Q: A tryptophan on a helix stands out at this site on the target, the bacterial very short patch repair endonuclease.

The target sequence is: MTDTISSTDRSKLMGRIRNKNTGPELAVRKALHAAGFRFRLHRRDLPGRPDIVLPRLRLAIFVHGCFWHGHDCRRGKLPDDNAEFWVEKIDRNKSRDVAAQAALSQAGWTVETIWQCQLKNGLEPLIERLRRVRERRSRNLQDR

The starting binder, a nanobody, is: EVQLVESGGGLVQAGGSLRLSCVASGIDIDDSFLAWYRQPPGNERDWVATIIGGHTRYADSVKGRFTVSRDNAKNTLYLQMNSLEPEDTATYYCWDHFDQIWGQGTLVTVSS

Computed backbone of the complex, before any changes:
């Protein structure tokens, strides 16, 4: 399963991907790679199309742009102008986020979220949590 | 430091066109929430257009006549203004919502 087929459709999808904070996603991917994790970029086969998937850990990572996903931080503030449009759009995104994460959890996936504004201080704790998940899975396979 | 510098304003006849530029430094325009505002003489600043990601929005008064766009390689936001009317006379400002920074403005005068 790959991305769009047509060049026009690909251009529109690439624009949306870039608009979903590709810079923060790249930072997380670099940290994962440096820490020795294998991951895939999945789009269509999981609820919410997580930005990063670690299949061997059954773990999904969402890298959320603070504005688009309504984070309670400075970058998540909505503008006063055209406010009805932005409120509705962000509320829809938040509802989709909640539903997607619930569906993933019900399907046995561990779900991690890292916010754009928390990349500097949140990446190392995220990596440490992933190491613990990897260690637990290794022990469980040995002990069972 | 974030800085926004507008240019391209000037005097134009009604029905004419202008393209305004807003050159950004200290931010990546591709990862920014940017807008154009205008302040008519003696009036308050009014929202004109917004661009964030692939989404654009326009005030009703400029829909169909104005187009906001960006050039990531030049780190520049544009406002293409067509079919200009005397009511479009204003100082036009670039705004960075995330950093709460205004540019200095560029004056557009539309003559009858």
């Amino acid at each position: 399963m790959t991305d769009t087929i047509s060049s026009t459709d690909r251009s529109k999808l690439m624009g949306r991907i870039r608009n979903k904070n590709t810079g923060p996603e790249l930072a997380v991917r670099k940290a994962l790679h440096a820490a020795g994790f294998r991951f895939r970029l999945h789009r269509r086969d999981l609820p919410g199309r997580p930005d990063i998937v670690l299949p061997r850990l059954r773990l999904a990572i969402f890298v959320h742009g603070c504005f688009w996903h309504g984070h309670d931080c400075r970058r998540g503030k909505l503008p006063d102008d055209n406010a009805e449009f932005w409120v509705e759009k962000i509320d829809r995104n938040k509802s989709r986020d909640v539903a997607a994460q619930a569906a993933l959890s019900q399907a046995g996936w561990t779900v991690e979220t890292i916010w754009q504004c928390q990349l500097k201080n949140g990446l190392e704790p995220l990596i440490e949590r992933l190491r613990r998940v990897r260690e637990r899975r290794s022990r469980n396979l040995q002990d069972r | 430091e974030v800085q926004l510098v507008e240019s391209g304003g000037g005097l134009v006849q009604a029905g004419g066109s202008l393209r305004l530029s807003c050159v950004a430094s200290g931010i990546d325009i591709d990862d920014s929430f940017l807008a154009w505002y205008r302040q008519p003489p003696g009036n308050e600043r009014d929202w004109v257009a917004t661009i964030i990601g692939g989404h654009t929005r326009y005030a009703d008064s400029v829909k169909g006549r104005f187009t906001v766009s960006r050039d990531n390689a030049k780190n520049t936001l544009y406002l293409q203004m067509n079919s200009l009317e005397p009511e479009d006379t204003a100082t036009y400002y670039c705004w960075d919502h995330f950093d709460q920074i205004w540019g200095q403005g560029t004056l557009v005068t539309v003559s009858s």

How do they meet?

A: Every structure and binding effect here is a model prediction, not an experimental finding. Numbering is sequential along each chain, without an antibody scheme. That tryptophan is Trp86, which forms an aromatic patch with target Phe67, Trp68 and Phe85. The binder covers it with Phe33 in CDR1 and Ile52, His55 and Arg57 in CDR2. Binder Asp31 pairs with target Arg75, CDR3 lies alongside, and framework Tyr37 and Trp47 meet target Asp81.

Q: How would I52V change the interaction?

A: It likely wouldn't change it. The shorter valine keeps target Trp68 and Trp86 but lets go of Phe67, a contact this position can apparently spare.

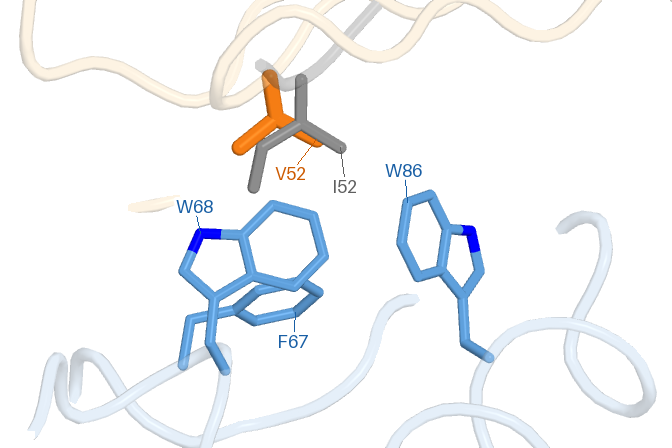
I52V beside target Phe67, Trp68 and Trp86, with the old side chain gray, the new one orange and target residues blue. The close-ups each come from a single predicted structure, whose polar contacts are dashed; the text counts only contacts that most of the models share.

Q: Does H97Y make a better or a worse binder?

A: A far worse one, by prediction. His97 in CDR3 hydrogen-bonds to the backbone of target Lys77 and rests against Pro79. The tyrosine design has no reliable pose; perhaps the longer side chain cannot reproduce that bond.

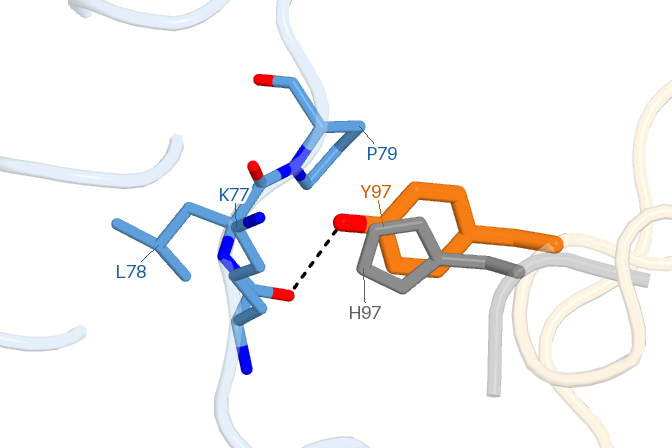
H97Y near target Lys77, Leu78 and Pro79.

Q: How does G53Y/F98D/Q100S compare with the best design so far?

A: Its predicted affinity falls far short of the starting design's, and its placement is uncertain. Binder Gly53 in CDR2 and Gln100 in CDR3 have no steady contacts, whereas Phe98 lies against target Phe67 and Arg75. Losing that ring may hurt, but the mutations cannot be judged separately.

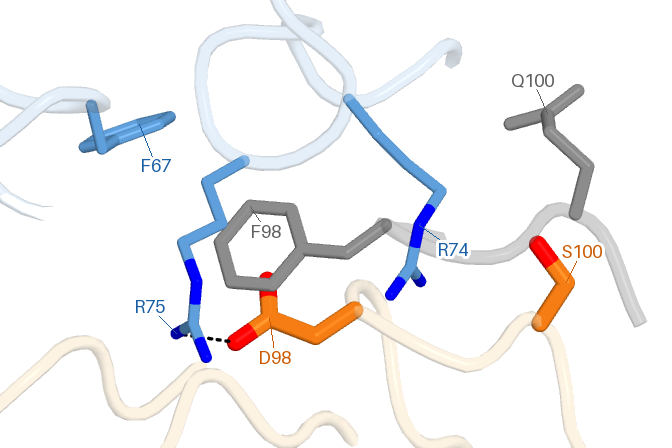
F98D/Q100S with target Phe67, Arg74 and Arg75.

Q: Does F33I do anything to binding?

A: Yes, it is predicted to weaken it. Binder Phe33 spans target Phe67, Pro79 and Trp86, while isoleucine reaches only Phe67. The binder shifts, and its Tyr37 stops packing against target Asp81. A broad, flat ring seems to fill this space better.

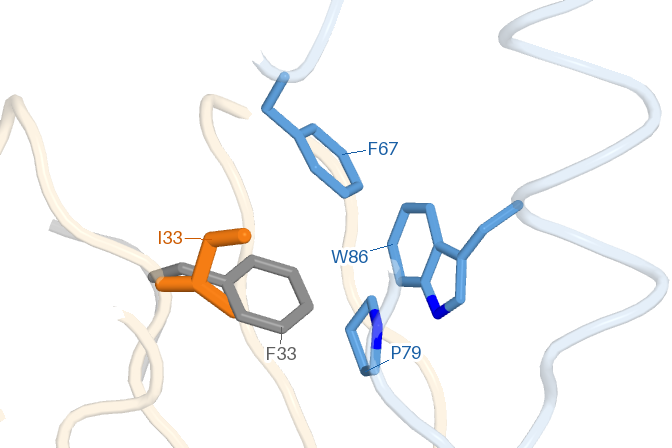
F33I among target Phe67, Pro79 and Trp86.

Q: Would F98L count as affinity-maturing?

A: No, it erodes predicted affinity. Leucine keeps target Arg75 and makes a backbone hydrogen bond to Arg74, but loses Phe67. In the shifted pose, binder His55 gains target Trp86 while binder Phe33 loses it. The ring at 98 may help seat the other loops.

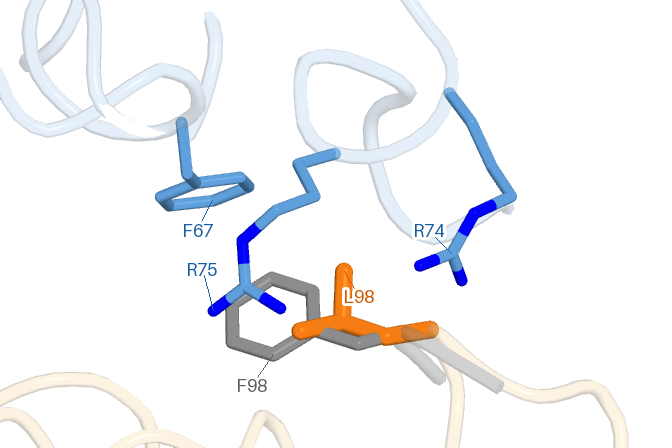
F98L beside target Phe67, Arg74 and Arg75.

Q: What would F33Y/F98M do to the interaction?

A: It is expected to weaken it. Both binder phenylalanines touch target Phe67; one now gains a hydroxyl and the other becomes a flexible chain. No dependable pose shows which matters more.

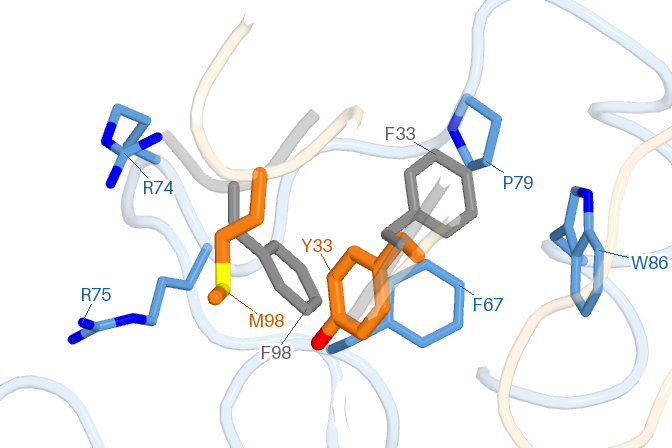
F33Y/F98M with target Phe67, Arg75, Pro79 and Trp86.

Q: Is the binder better or worse with D30Y/G53L/Q100W?

A: Far worse in the model, with no trustworthy pose. None of the replaced residues, including Asp30 in CDR1, holds the target steadily, so lost contacts don't explain it. The added bulk might.

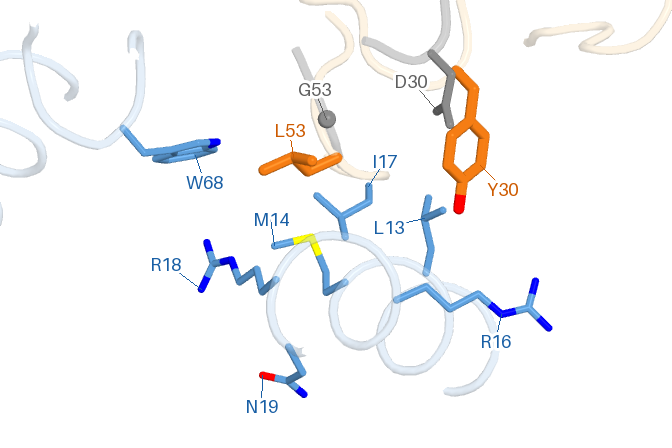
D30Y/G53L near target Leu13, Arg16, Asn19 and Trp68.

Q: How does D30E/G54K/R57L measure up to the best design so far?

A: It falls short in predicted affinity. Leucine retains Arg57's packing against target Phe85 and Trp86 but cannot hydrogen-bond to Asn82. The binder moves, and its Asp31 loses a salt bridge to target Arg75 and a hydrogen bond to Gln116. Binder positions 30 and 54 make no steady contact before or after, though they could contribute indirectly.

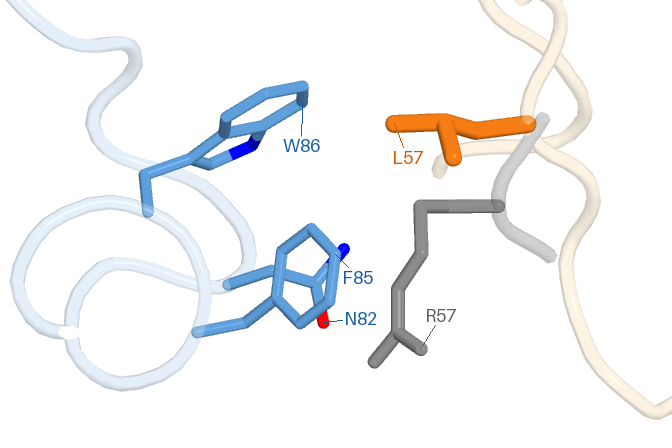
R57L beside target Asn82, Phe85 and Trp86.

Q: Does G53L alone affect binding?

A: Yes, it greatly weakens predicted binding and leaves the pose unresolved. The glycine has no lasting contact to lose, so a greasy, branched side chain may simply fit this part of CDR2 poorly.

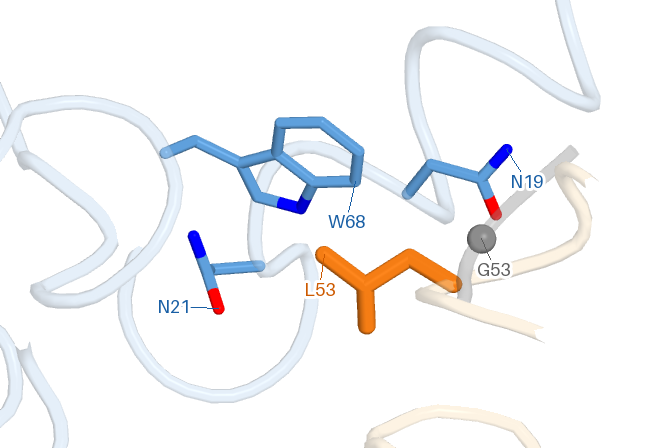
G53L laid onto the earlier design's pose, near target Asn19, Asn21 and Trp68.

Q: Would T50Y/G53K/F98E mature affinity?

A: No, computed affinity drops sharply, and no clear pose emerges. Binder Thr50 in CDR2 only grazes target Trp86, and Gly53 holds nothing steadily. Swapping Phe98's packing for a charge beside target Phe67 is one plausible cost.

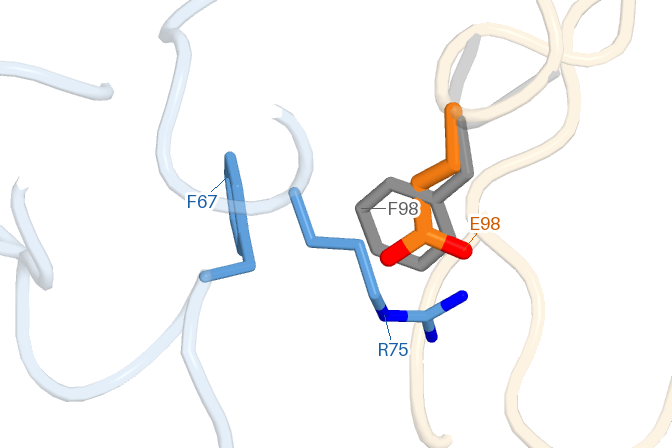
F98E laid onto the earlier design's pose, with target Phe67 and Arg75.

Q: How would R57K/F98D alter the interaction?

A: It is predicted to weaken it greatly. Lysine keeps the charge but lacks arginine's flat end, which suits target Phe85 and Trp86. Aspartate removes the ring lying against target Phe67 and Arg75. With the pose uncertain, both explanations are inferences.

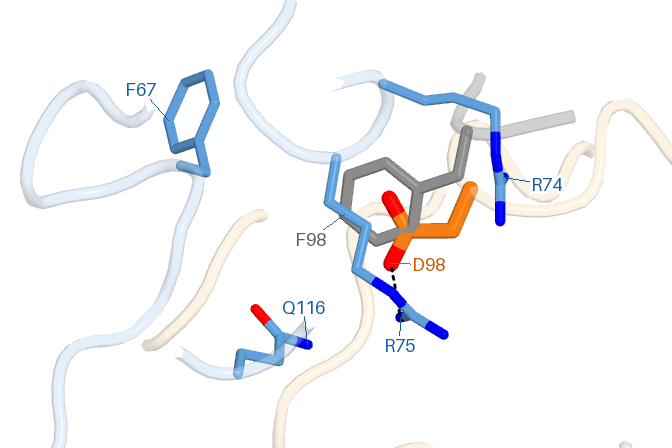
F98D near target Phe67, Arg74, Arg75 and Gln116.

Q: Does I52F/R57Y give a better or a worse binder?

A: A better one, by prediction, and it replaces the start as the best design so far. In a shifted pose, binder Phe52 keeps target Phe67 and Trp68 but leaves Trp86. Binder Tyr57 gives up the bond to target Asn82, keeps Phe85 and Trp86, and reaches Met1, Thr2 and Asp3. Rings plausibly suit this aromatic patch, but neither mutation earns the credit alone.

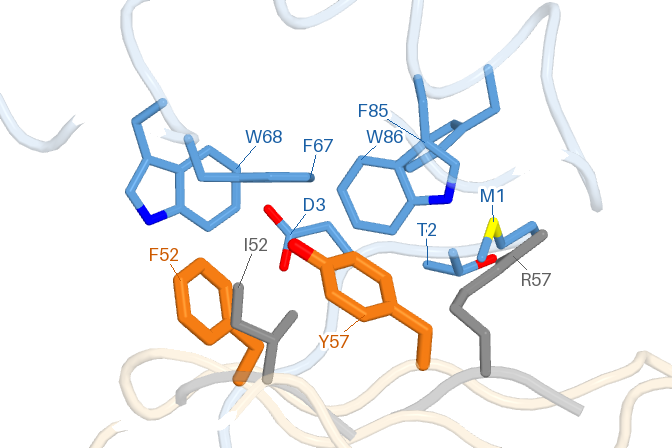
I52F/R57Y with target Met1, Asp3, Phe67, Trp68, Phe85 and Trp86.

Q: How does G53V/H55T/D99Y compare with that design?

A: Its predicted affinity is far lower, with no settled pose. Beforehand, binder His55 hydrogen-bonds to target Asp3 and touches Trp68, while Asp99 in CDR3 forms a salt bridge with target Arg74. Tyrosine cannot supply that charge, and valine may fit poorly in place of the contact-free Gly53.

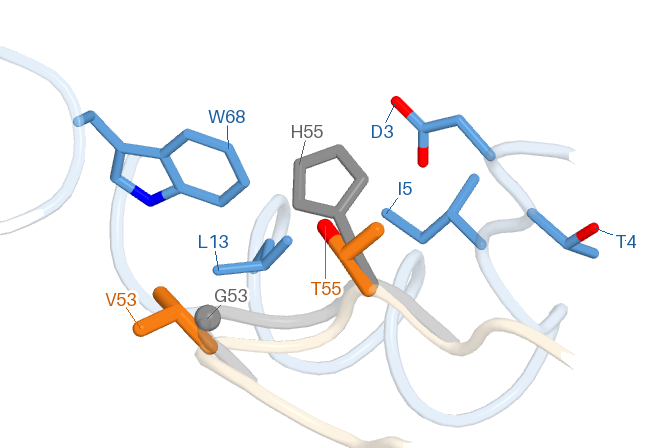
G53V/H55T laid onto the earlier design's pose, near target Asp3, Ile5 and Trp68.

Q: Does G53D make any difference to binding?

A: Yes, it strengthens predicted binding and is carried forward. Where glycine has no steady partner, aspartate hydrogen-bonds to target Trp68 and packs against it. A short acceptor probably suits the tryptophan's ring NH, offering something leucine cannot.

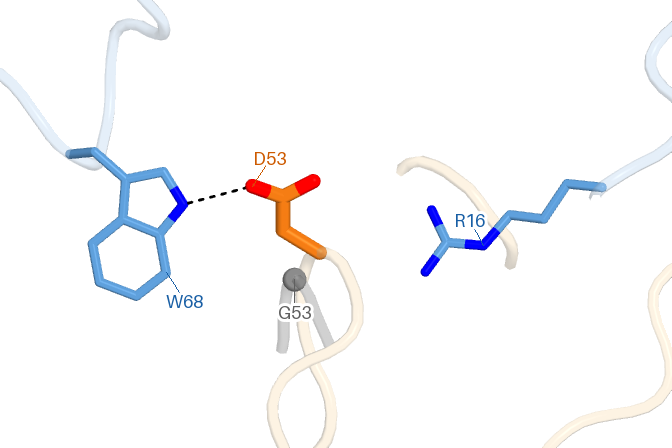
G53D beside target Arg16 and Trp68.

Q: Is D31W/Y57H/H97V an affinity-maturing change?

A: No, it severely erodes modelled affinity. Binder Trp31 trades the salt bridge and backbone bond to target Arg75 for contact with Pro24. Binder Val97 keeps target Pro79 but loses the Lys77 bond, and binder His57 touches only target Asn82 and Phe85. As the binder shifts, its Asp30 loses a salt bridge to target Arg16. New CDR2 contacts with target Trp86 apparently cannot repay these polar losses.

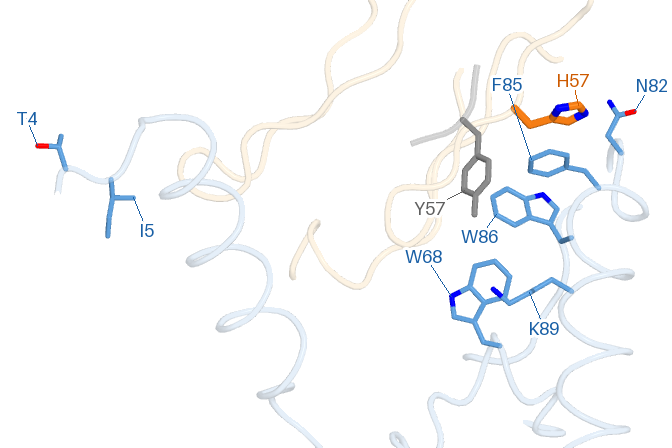
Y57H near target Asn82, Phe85 and Trp86.

Q: How would D31E/Y57T change the interaction?

A: It is predicted to stay about the same, so neither mutation is kept. Binder Glu31 retains the backbone bond to target Arg75 without the salt bridge. Binder Thr57 leaves target Met1, Asp3 and Trp86, keeps Phe85 and hydrogen-bonds to Asn82. The pose shifts, bringing binder Thr50, Phe52 and His55 onto target Trp86, so gains and losses may cancel.

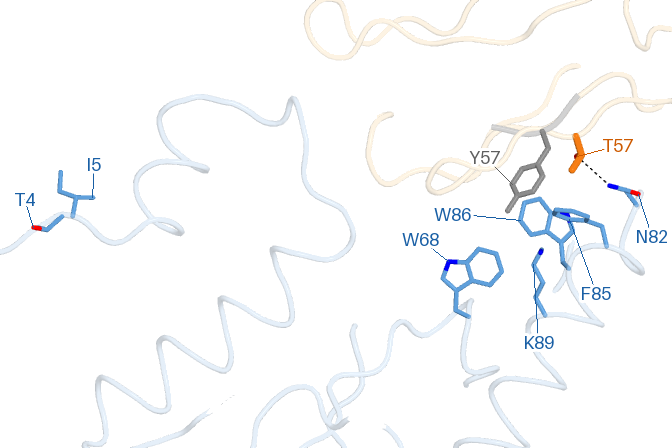
Y57T with target Asn82, Phe85 and Trp86.

Q: Does H55V leave the binder better or worse?

A: Worse, by prediction. Binder His55 touches target Ile5 and Trp68; valine touches Trp68, Phe85 and Trp86. The binder moves, its Trp47 and Tyr57 losing target Met1, and Tyr57 also losing target Asp3. In this setting, those losses may outweigh the new packing.

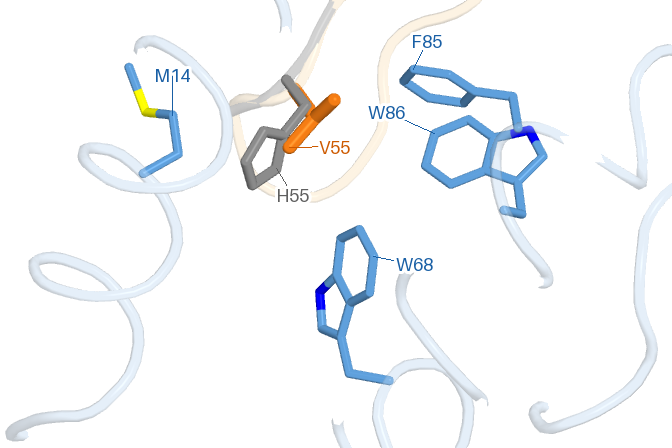
H55V with the old binder laid onto the new pose, beside target Trp68, Phe85 and Trp86.

Q: How does I29V/H55V/Y57R compare with the best design so far?

A: It outperforms it in predicted affinity and is kept. Binder Val55 again meets target Trp68, Phe85 and Trp86. Binder Arg57 gives up the target's N-terminus, hydrogen-bonds to Asn82 and keeps Phe85 and Trp86. With the shift, binder Phe52 gains target Trp86 and binder His97 packs against target Lys77. Position 29 in CDR1 has no steady contact either way. Valine at 55 may work better beside arginine than tyrosine, though I29V's share is unknown.

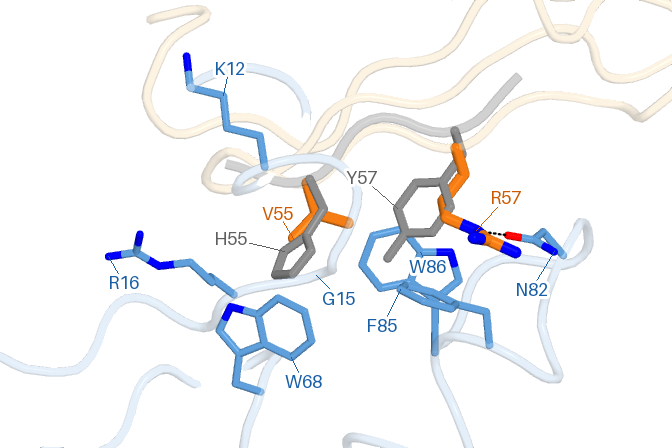
H55V/Y57R among target Trp68, Asn82, Phe85 and Trp86.

Q: Which design is best overall?

A: That one, which differs from the start by I29V/I52F/G53D/H55V, with Arg57 restored. It is predicted to bind far better than the start, and its interface is modelled with confidence.

Its sequence is: EVQLVESGGGLVQAGGSLRLSCVASGIDVDDSFLAWYRQPPGNERDWVATIFDGVTRYADSVKGRFTVSRDNAKNTLYLQMNSLEPEDTATYYCWDHFDQIWGQGTLVTVSS

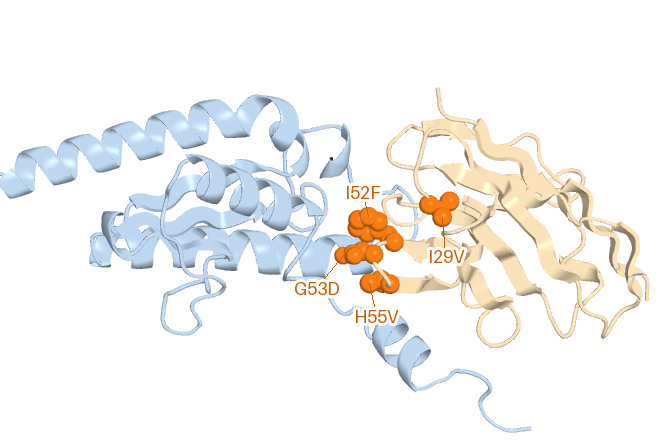
The whole final complex, with the target pale blue, the binder pale orange and side chains that differ from the start as orange spheres.

Q: What does this target want from a binder?

A: The predictions favor a hydrophobic cover for the aromatic patch, edged with polar bonds. Binder Phe33, Phe52 and Phe98 gather around target Phe67, although position 52 also tolerates smaller hydrophobic residues. Binder Asp53 supplies a short hydrogen-bond partner for target Trp68. Binder Val55 and Arg57 cover target Phe85 and Trp86, with the arginine also bonding to Asn82; the valine is favored only in the combination that includes Arg57 and Val29.

At the rim, the predictions favor binder Asp31 and Asp99 opposite target Arg75 and Arg74, and binder His97 against the backbone of target Lys77. Framework Tyr37 and Trp47 remain against target Asp81, though neither is varied.

They disfavor leucine at binder position 53, tyrosine at 97, and aliphatic replacements for the rings at 33 and 98. Every design with an acid at 98, or with tyrosine, lysine or valine at 53, also fares far worse, though always alongside other mutations.